The target is the 16S rRNA (guanine(966)-N(2))-methyltransferase RsmD from an unclassified Spiroplasma.

Target sequence: MKIIAGKYYKKNLISQQSTTTRPILSRIRENLFNVLNNYFYYENKVALDLFAGSGSIGLEALSRNISYCYFNDYDSQALEYLKKNIVNLKVADHNYMITNLSYLVCLKFLVSNNIKIDLVFINPPYKEISYYYETIKYLLAQNIVNNYGIIMLESNIALDINYEHLELLTMKKYGKIFLYFYRYTMERK

Starting nanobody, numbered sequentially along the chain: DVQLVESGGGLVQPGGSLRLSCAASGRTVSTYNTGWFRQAPGKAREFVVAILWDGKTADAVSLEGRFTISRDNAKNTVYLQINSLRPEDTAVYYCASDKKSRGPIVFFEDAFDYWGQGTLVTVSS

Predicted complex (target, then binder):
Amino acid sequence: MKIIAGKYYKKNLISQQSTTTRPILSRIRENLFNVLNNYFYYENKVALDLFAGSGSIGLEALSRNISYCYFNDYDSQALEYLKKNIVNLKVADHNYMITNLSYLVCLKFLVSNNIKIDLVFINPPYKEISYYYETIKYLLAQNIVNNYGIIMLESNIALDINYEHLELLTMKKYGKIFLYFYRYTMERK
Amino acid sequence: DVQLVESGGGLVQPGGSLRLSCAASGRTVSTYNTGWFRQAPGKAREFVVAILWDGKTADAVSLEGRFTISRDNAKNTVYLQINSLRPEDTAVYYCASDKKSRGPIVFFEDAFDYWGQGTLVTVSS
């Protein structure tokens, strides 16, 4: 698969085959960013790819000039592909951090260090339904997302996310895959 | 040559405190990630806490905030403050440093190339 647009355009990405249950298709990634471009401006922003896998989503955001990306995955094998992709794309060290933590430990790390995020990608293994809801609850309870930040969720089932501070911007369905785009606001107007 | 020397281990009573030191030579602690690991008898070595080159820290969740890492750049030393010591904290404590200055890949045991010889902490029962 390849980077679709931006400064790493056409660079090849190596991906883990079926060692995880969380592959992202190039078609889904293209549609994700086509939608995201309607709501988000990348410069001077920070992304979190919380279940990064080989990093295709976070790396696409970096290619589109997001300033920094935190990549996390519990699976160290998946992160080996991410490390190789970082090297092959020649991503500068000051543009990213990779952590090998459980998703909740990663979120605690962000809170403990007063790190705020503008763009959150939540793409856990599809079978782990609770991860979607636990992540959202933690992000909101700990004020991890900056005002007007975007939260994107990718799932294979419909999600029932209804929080006063989250506005559903749009939901797109591609086959069995749902992409949800939420905007966070500190105040309800 | 990079060398890490731990000190400050010893025998303590439950509920006590210790401060471990990791004195570095052959590099500056201010631009490298430094981690503390421990190995109890018969167990695998486990992550305790780390301080990143930019000052960010992380600790193992199971330690309940009892372990605090800090850095003194003037003394080229990293400290581990251990409070409310428990018998299960008995272990050899190792200081480790990564190979790459300002490394962005963190919290992997295999990211650390330089290890001290360890210092023993024993918490009496």

Every structure here is a prediction, and each verdict on binding is computed from it rather than measured.

## Round 1: Position 105

What does I105F, an aromatic swap in the binder's CDR3, do?

Result: It ranks lower, and the starting design remains the incumbent. Ile105 packs against the target's Lys83 and Ile98. The phenylalanine variant yields no reliable pose, so contacts cannot explain the drop.

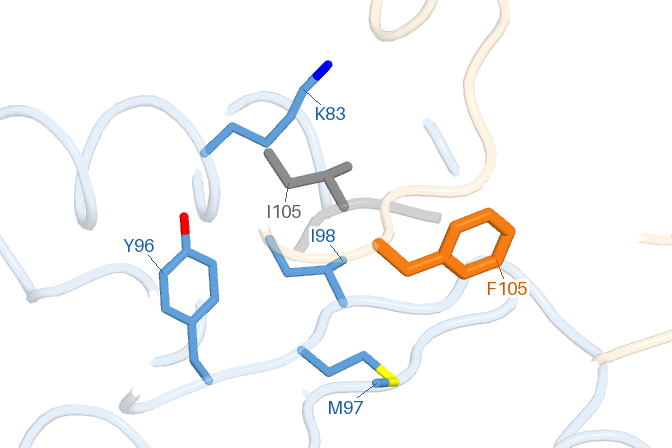
I105F beside target Lys83, Met97 and Ile98, with the old side chain gray, the new one orange and target residues blue. Each close-up shows one of several predicted models, with close polar atoms joined by dashes; only those that persist from model to model count as bonds in the text.

## Round 2: Positions 58 and 107

How does the binder fare with A58I in CDR2 and F107L in CDR3?

Result: The pair ranks higher and becomes the incumbent. Ala58 touches target Phe109, while the larger Ile58 reaches Leu101 too. Leu107 keeps Leu101 but gives up the old ring's contacts with Thr99 and Phe109, and binder Leu52 also leaves Phe109. Aliphatic chains may share this hydrophobic patch more comfortably, though neither swap can be credited alone.

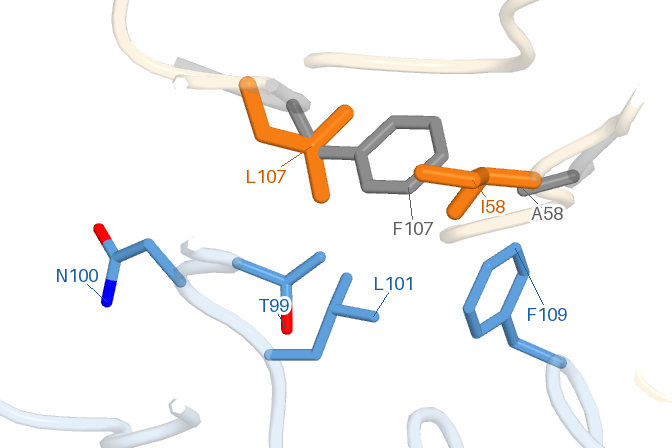
A58I and F107L near target Thr99, Leu101 and Phe109.

## Round 3: Position 108

What follows when F108M replaces a CDR3 ring with a flexible chain?

Result: Predicted affinity is higher, and the swap is kept. Phe108 lies against the target's Leu79, Lys83, Ile98 and Asn100, whereas Met108 rests on Ser76, Leu79 and Lys83. The backbone hydrogen bond to target Ile98 passes from binder Pro104 to Ile105. Methionine plausibly fits the helix while letting the loop settle along the neighboring strand.

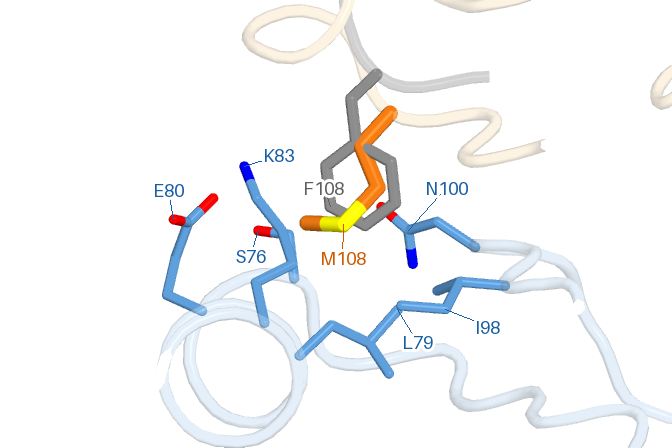
F108M with target Ser76, Leu79, Lys83, Ile98 and Asn100.

## Round 4: Positions 105 and 110

Do the conservative CDR3 swaps I105L and D110E matter?

Result: Together they are predicted to be harmless, with no real gain, and the incumbent stays. Leu105 preserves isoleucine's packing on target Met97 and its backbone bond to Ile98. Glu110 loses aspartate's salt bridge to target Lys83 and remains near the like-charged Glu80. Added packing by binder Lys100 and Leu107 may compensate.

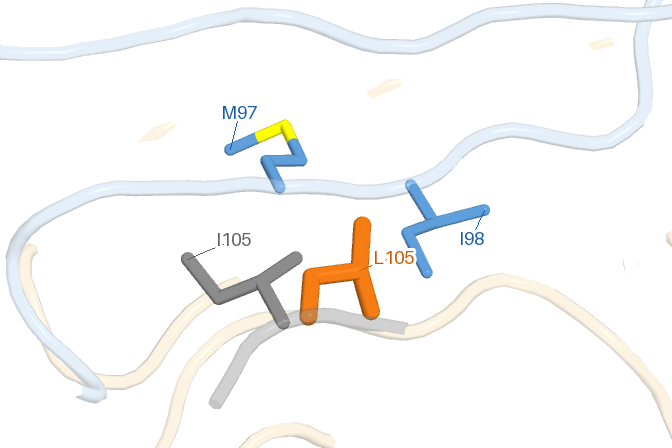
I105L beside target Met97 and Ile98.

## Round 5: Position 52

What about L52I, which moves a side-chain branch in CDR2?

Result: The design ranks about the same and is not adopted. Leu52 only grazes target Met97, and Ile52 packs against it. The closer touch apparently adds little.

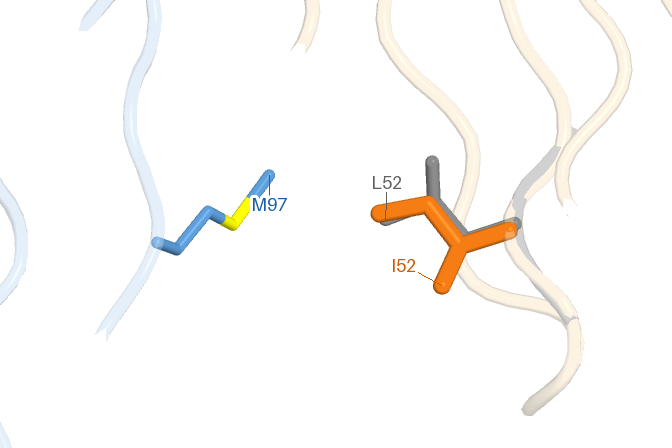
L52I next to target Met97.

## Round 6: Position 107

How does L107Y, bringing a ring and a hydroxyl to CDR3, turn out?

Result: It is predicted to destabilize the complex and is dropped. Tyr107 hydrogen-bonds to the target's Glu80 and Lys83 and packs on Lys83 and Asn100. However, the pose shifts, and the backbone bonds from binder residues 105 and 107 to target Ile98 disappear, while Pro104 regains its own. The new polar contacts probably do not repay the disturbed strand pairing.

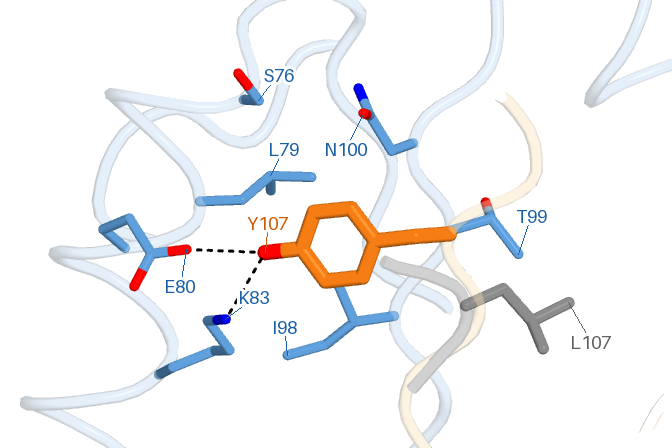
L107Y with target Glu80, Lys83, Ile98 and Asn100.

## Round 7: Position 106

What happens when V106A trims a CDR3 side chain?

Result: The variant ranks far worse, leaving the incumbent in place. Val106 packs against target Lys83 and Ile98, while Ala106 touches Asn100 in a different pose. Valine's branched bulk likely anchors the loop between helix and strand.

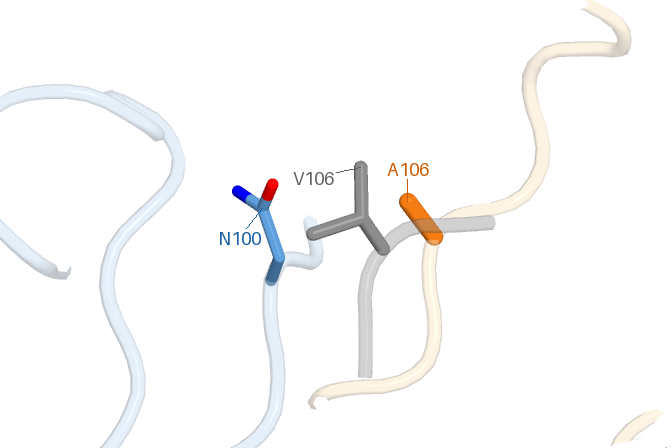
V106A near target Asn100, with the old binder laid onto the new pose.

## Round 8: Positions 52 and 107

Where do L52Y in CDR2 and L107I in CDR3 take the design?

Result: Predicted affinity is much lower, and neither swap is kept. In the incumbent, Leu52 brushes target Met97 and Leu107 bonds through its backbone to Ile98. The variant has no dependable pose, so the cause stays open and could lie with either swap.

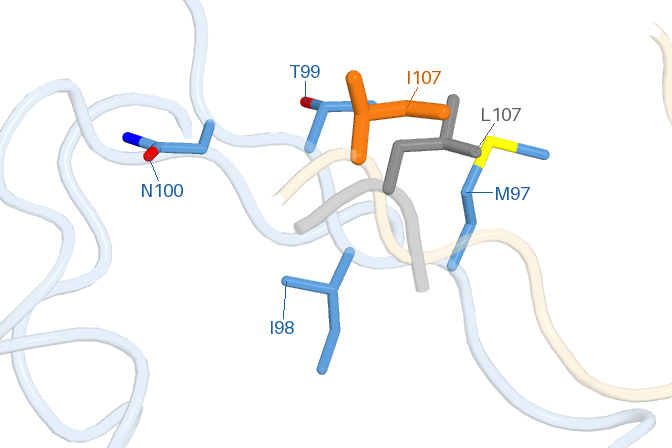
L107I alongside target Met97, Ile98, Thr99 and Asn100.

## Round 9: Position 103

What comes of G103Y, which gives a CDR3 glycine a large side chain?

Result: The swap is predicted to be helpful and joins the incumbent. Gly103 hardly reaches target Asp93, but Tyr103 packs against both Asp93 and His94. Binder Ile58 trades target Leu101 for Met97, which Leu107 now touches too. A ring with a polar tip seems well suited to covering this polar surface.

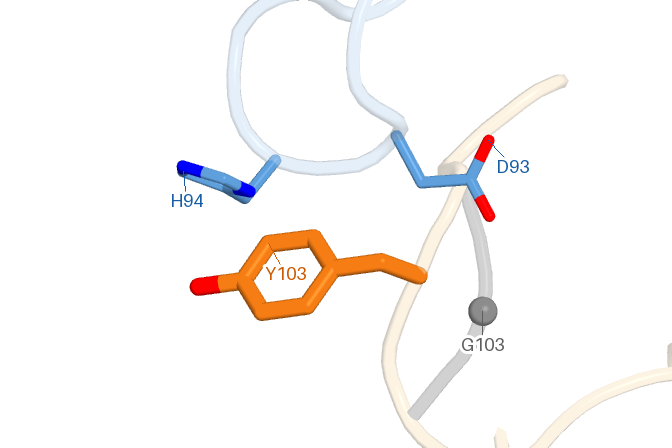
G103Y against target Asp93 and His94.

## Round 10: Position 105

How does I105F fare in the present CDR3?

Result: It ranks far lower and is set aside. Phe105 retains isoleucine's packing on target Met97 and its backbone bond to Ile98. Elsewhere, binder Tyr103 loses target His94, and Ile58 and Leu107 move from Met97 to Leu101. The ring may nudge its neighbors, although these changes hardly explain so large a fall.

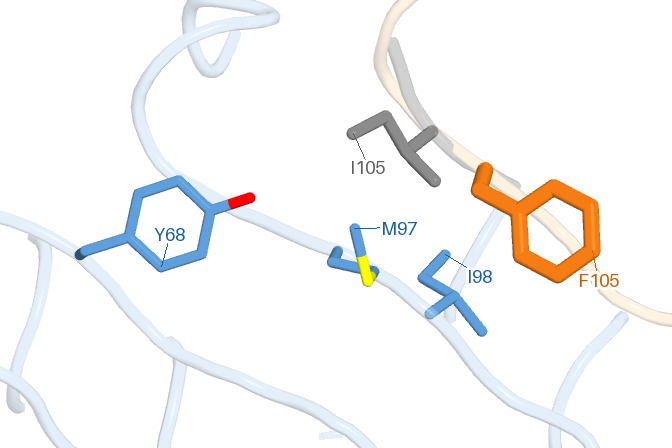
I105F with target Tyr68, Met97 and Ile98.

## Round 11: Position 104

What does P104G do by freeing the CDR3 backbone?

Result: It is predicted to be very harmful, so proline stays. Pro104 packs against the target's Asp93 and Tyr96, and the glycine variant finds no trustworthy pose. Losing both packing and rigidity is a possible cause, but there are no new contacts to check.

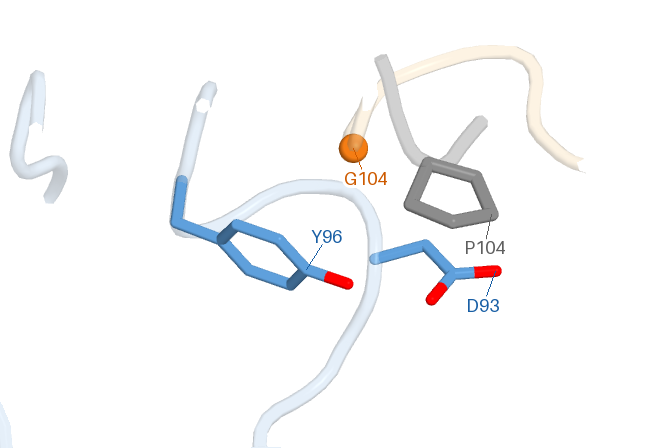
P104G near target Asp93 and Tyr96.

## Round 12: Position 104

And P104L, which puts a larger hydrophobic chain at the same spot?

Result: This also ranks far worse than the incumbent and is dropped. In a shifted pose, binder Leu104 meets target Lys83 and Ile98 instead of Asp93 and Tyr96. Binder Lys100 loses its salt bridge to Asp93, and Tyr103 leaves His94. Taken with glycine, this suggests that proline's ring holds the loop's shape.

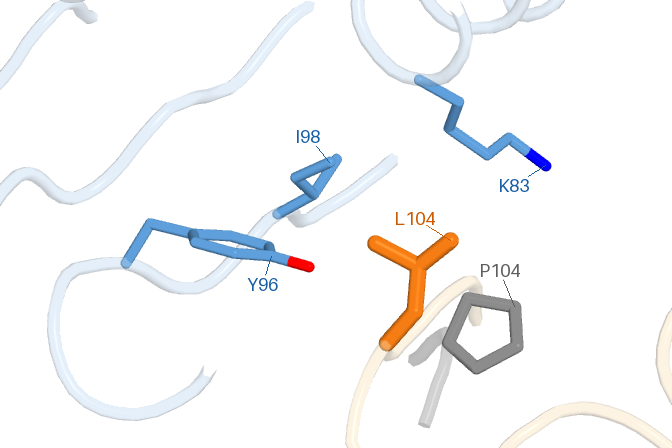
P104L with target Lys83, Tyr96 and Ile98, the old binder laid onto the new pose.

## Round 13: Positions 57 and 58

What is the effect of pairing T57D with I58L in CDR2?

Result: The pair is predicted to stabilize the complex and is carried forward. Asp57 keeps threonine's backbone hydrogen bond to target Asn113. Leu58 packs on target Leu101 and Phe109, where isoleucine touches Met97 and Phe109. Leucine may sit better in this patch, but the two contributions cannot be separated.

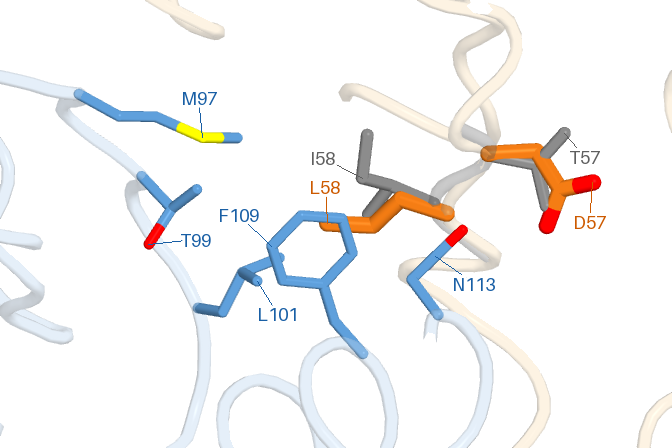
T57D and I58L with target Met97, Leu101, Phe109 and Asn113.

## Round 14: Position 108

What happens when M108D introduces a negative charge into CDR3?

Result: The design ranks lower, and methionine stays. Asp108 forms a salt bridge with target Lys83, but sits near the like-charged Glu80 and gives up methionine's packing on Ser76, Leu79 and Lys83. Repulsion and lost packing probably outweigh the bridge.

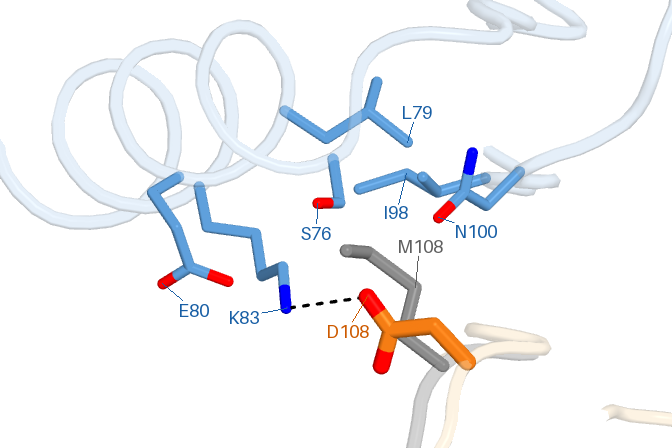
M108D among target Ser76, Leu79, Glu80 and Lys83.

## Round 15: Position 108

How does M108F, restoring the original CDR3 residue, compare?

Result: Predicted affinity falls sharply, and the incumbent holds. Phe108 keeps target Leu79 and Lys83 but exchanges Ser76 for Asn100. In the binder's framework, Ser62 loses its backbone hydrogen bond to target Lys108. As in round 3, the rigid ring appears to fit less well than methionine.

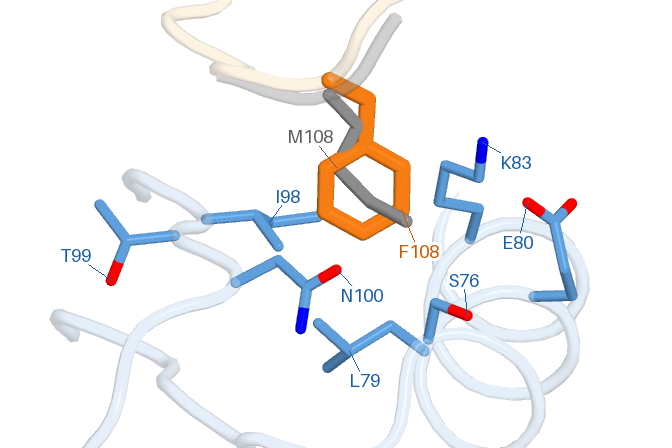
M108F with target Ser76, Leu79, Lys83 and Asn100.

## Round 16: Positions 58 and 108

What if L58I in CDR2 accompanies M108F?

Result: The combination ranks far worse and is discarded. No reliable pose emerges to compare with Leu58 on target Leu101 and Phe109, or Met108 on its target helix. Since M108F alone ranks far lower, this says little about Ile58.

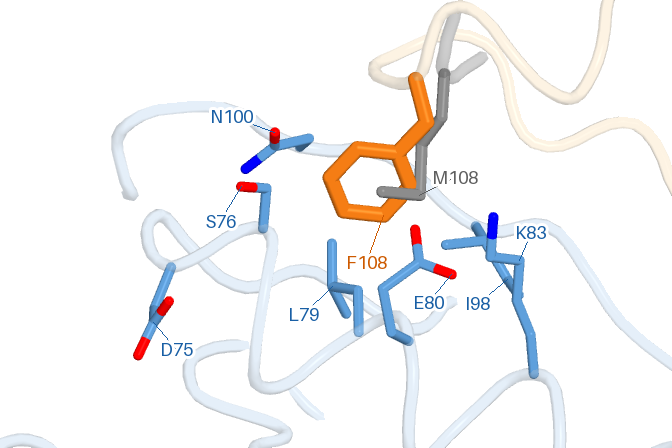
M108F near target Ser76, Leu79 and Lys83, with the variant laid onto the earlier design's pose.

## Round 17: Position 57

What does D57I, a change from acidic to hydrophobic in CDR2, bring?

Result: It is predicted to destabilize the complex greatly and is not kept. The backbone bond to target Asn113 survives, but binder Leu52 leaves target Met97 and Ser62 loses its bond to Lys108. A polar residue may position CDR2 better, though the local contact does not show why.

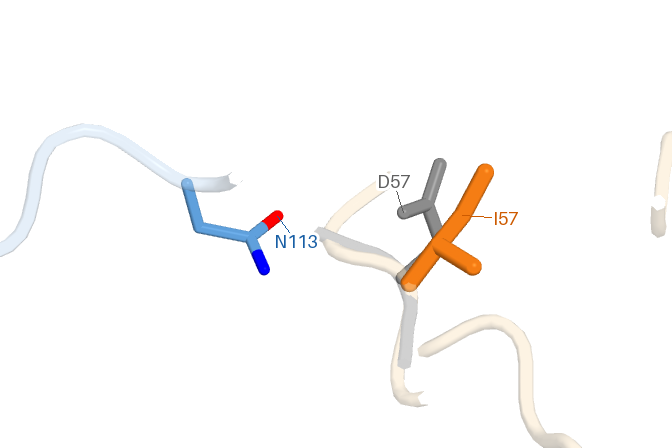
D57I beside target Asn113.

## What the target wants

The best design comes from round 13. It carries T57D, A58L, G103Y, F107L and F108M, ranks far higher than the start and has a confidently predicted interface.

Final sequence: DVQLVESGGGLVQPGGSLRLSCAASGRTVSTYNTGWFRQAPGKAREFVVAILWDGKDLDAVSLEGRFTISRDNAKNTVYLQINSLRPEDTAVYYCASDKKSRYPIVLMEDAFDYWGQGTLVTVSS

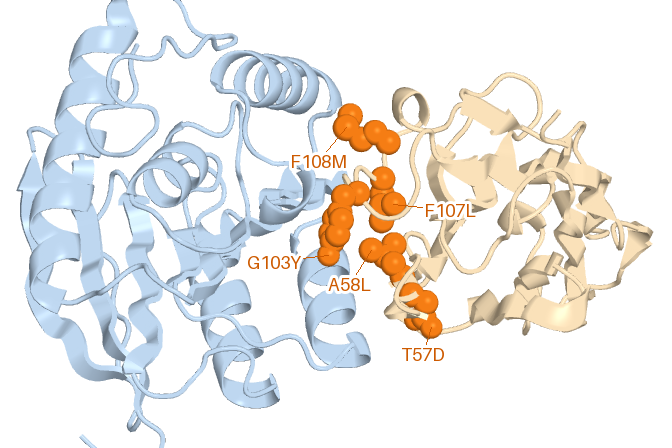
The final complex, with the target pale blue, the binder pale orange and side chains that differ from the start as orange spheres.

The predictions favor a CDR3 lying along the target's strand, with aliphatic Ile105 and Leu107 packing on Met97 and bonding through their backbones to Ile98, and branched Val106 packing on Ile98. On one side, the binder's aromatic Tyr103, rigid Pro104 and positive Lys100 gather around target Asp93. On the other, flexible, uncharged Met108 rests on target Ser76, Leu79 and Lys83.

In CDR2, they favor polar Asp57 beside target Asn113 and aliphatic Leu58 on Leu101 and Phe109, a pair adopted together. Binder position 52 accepts leucine or isoleucine.

They disfavor phenylalanine at binder position 105 or 108, tyrosine at 107, aspartate at 108 and isoleucine at 57, as well as shrinking Val106 or replacing Pro104. A new hydrogen bond or salt bridge does not appear worth disturbing the loop's packing and strand pairing.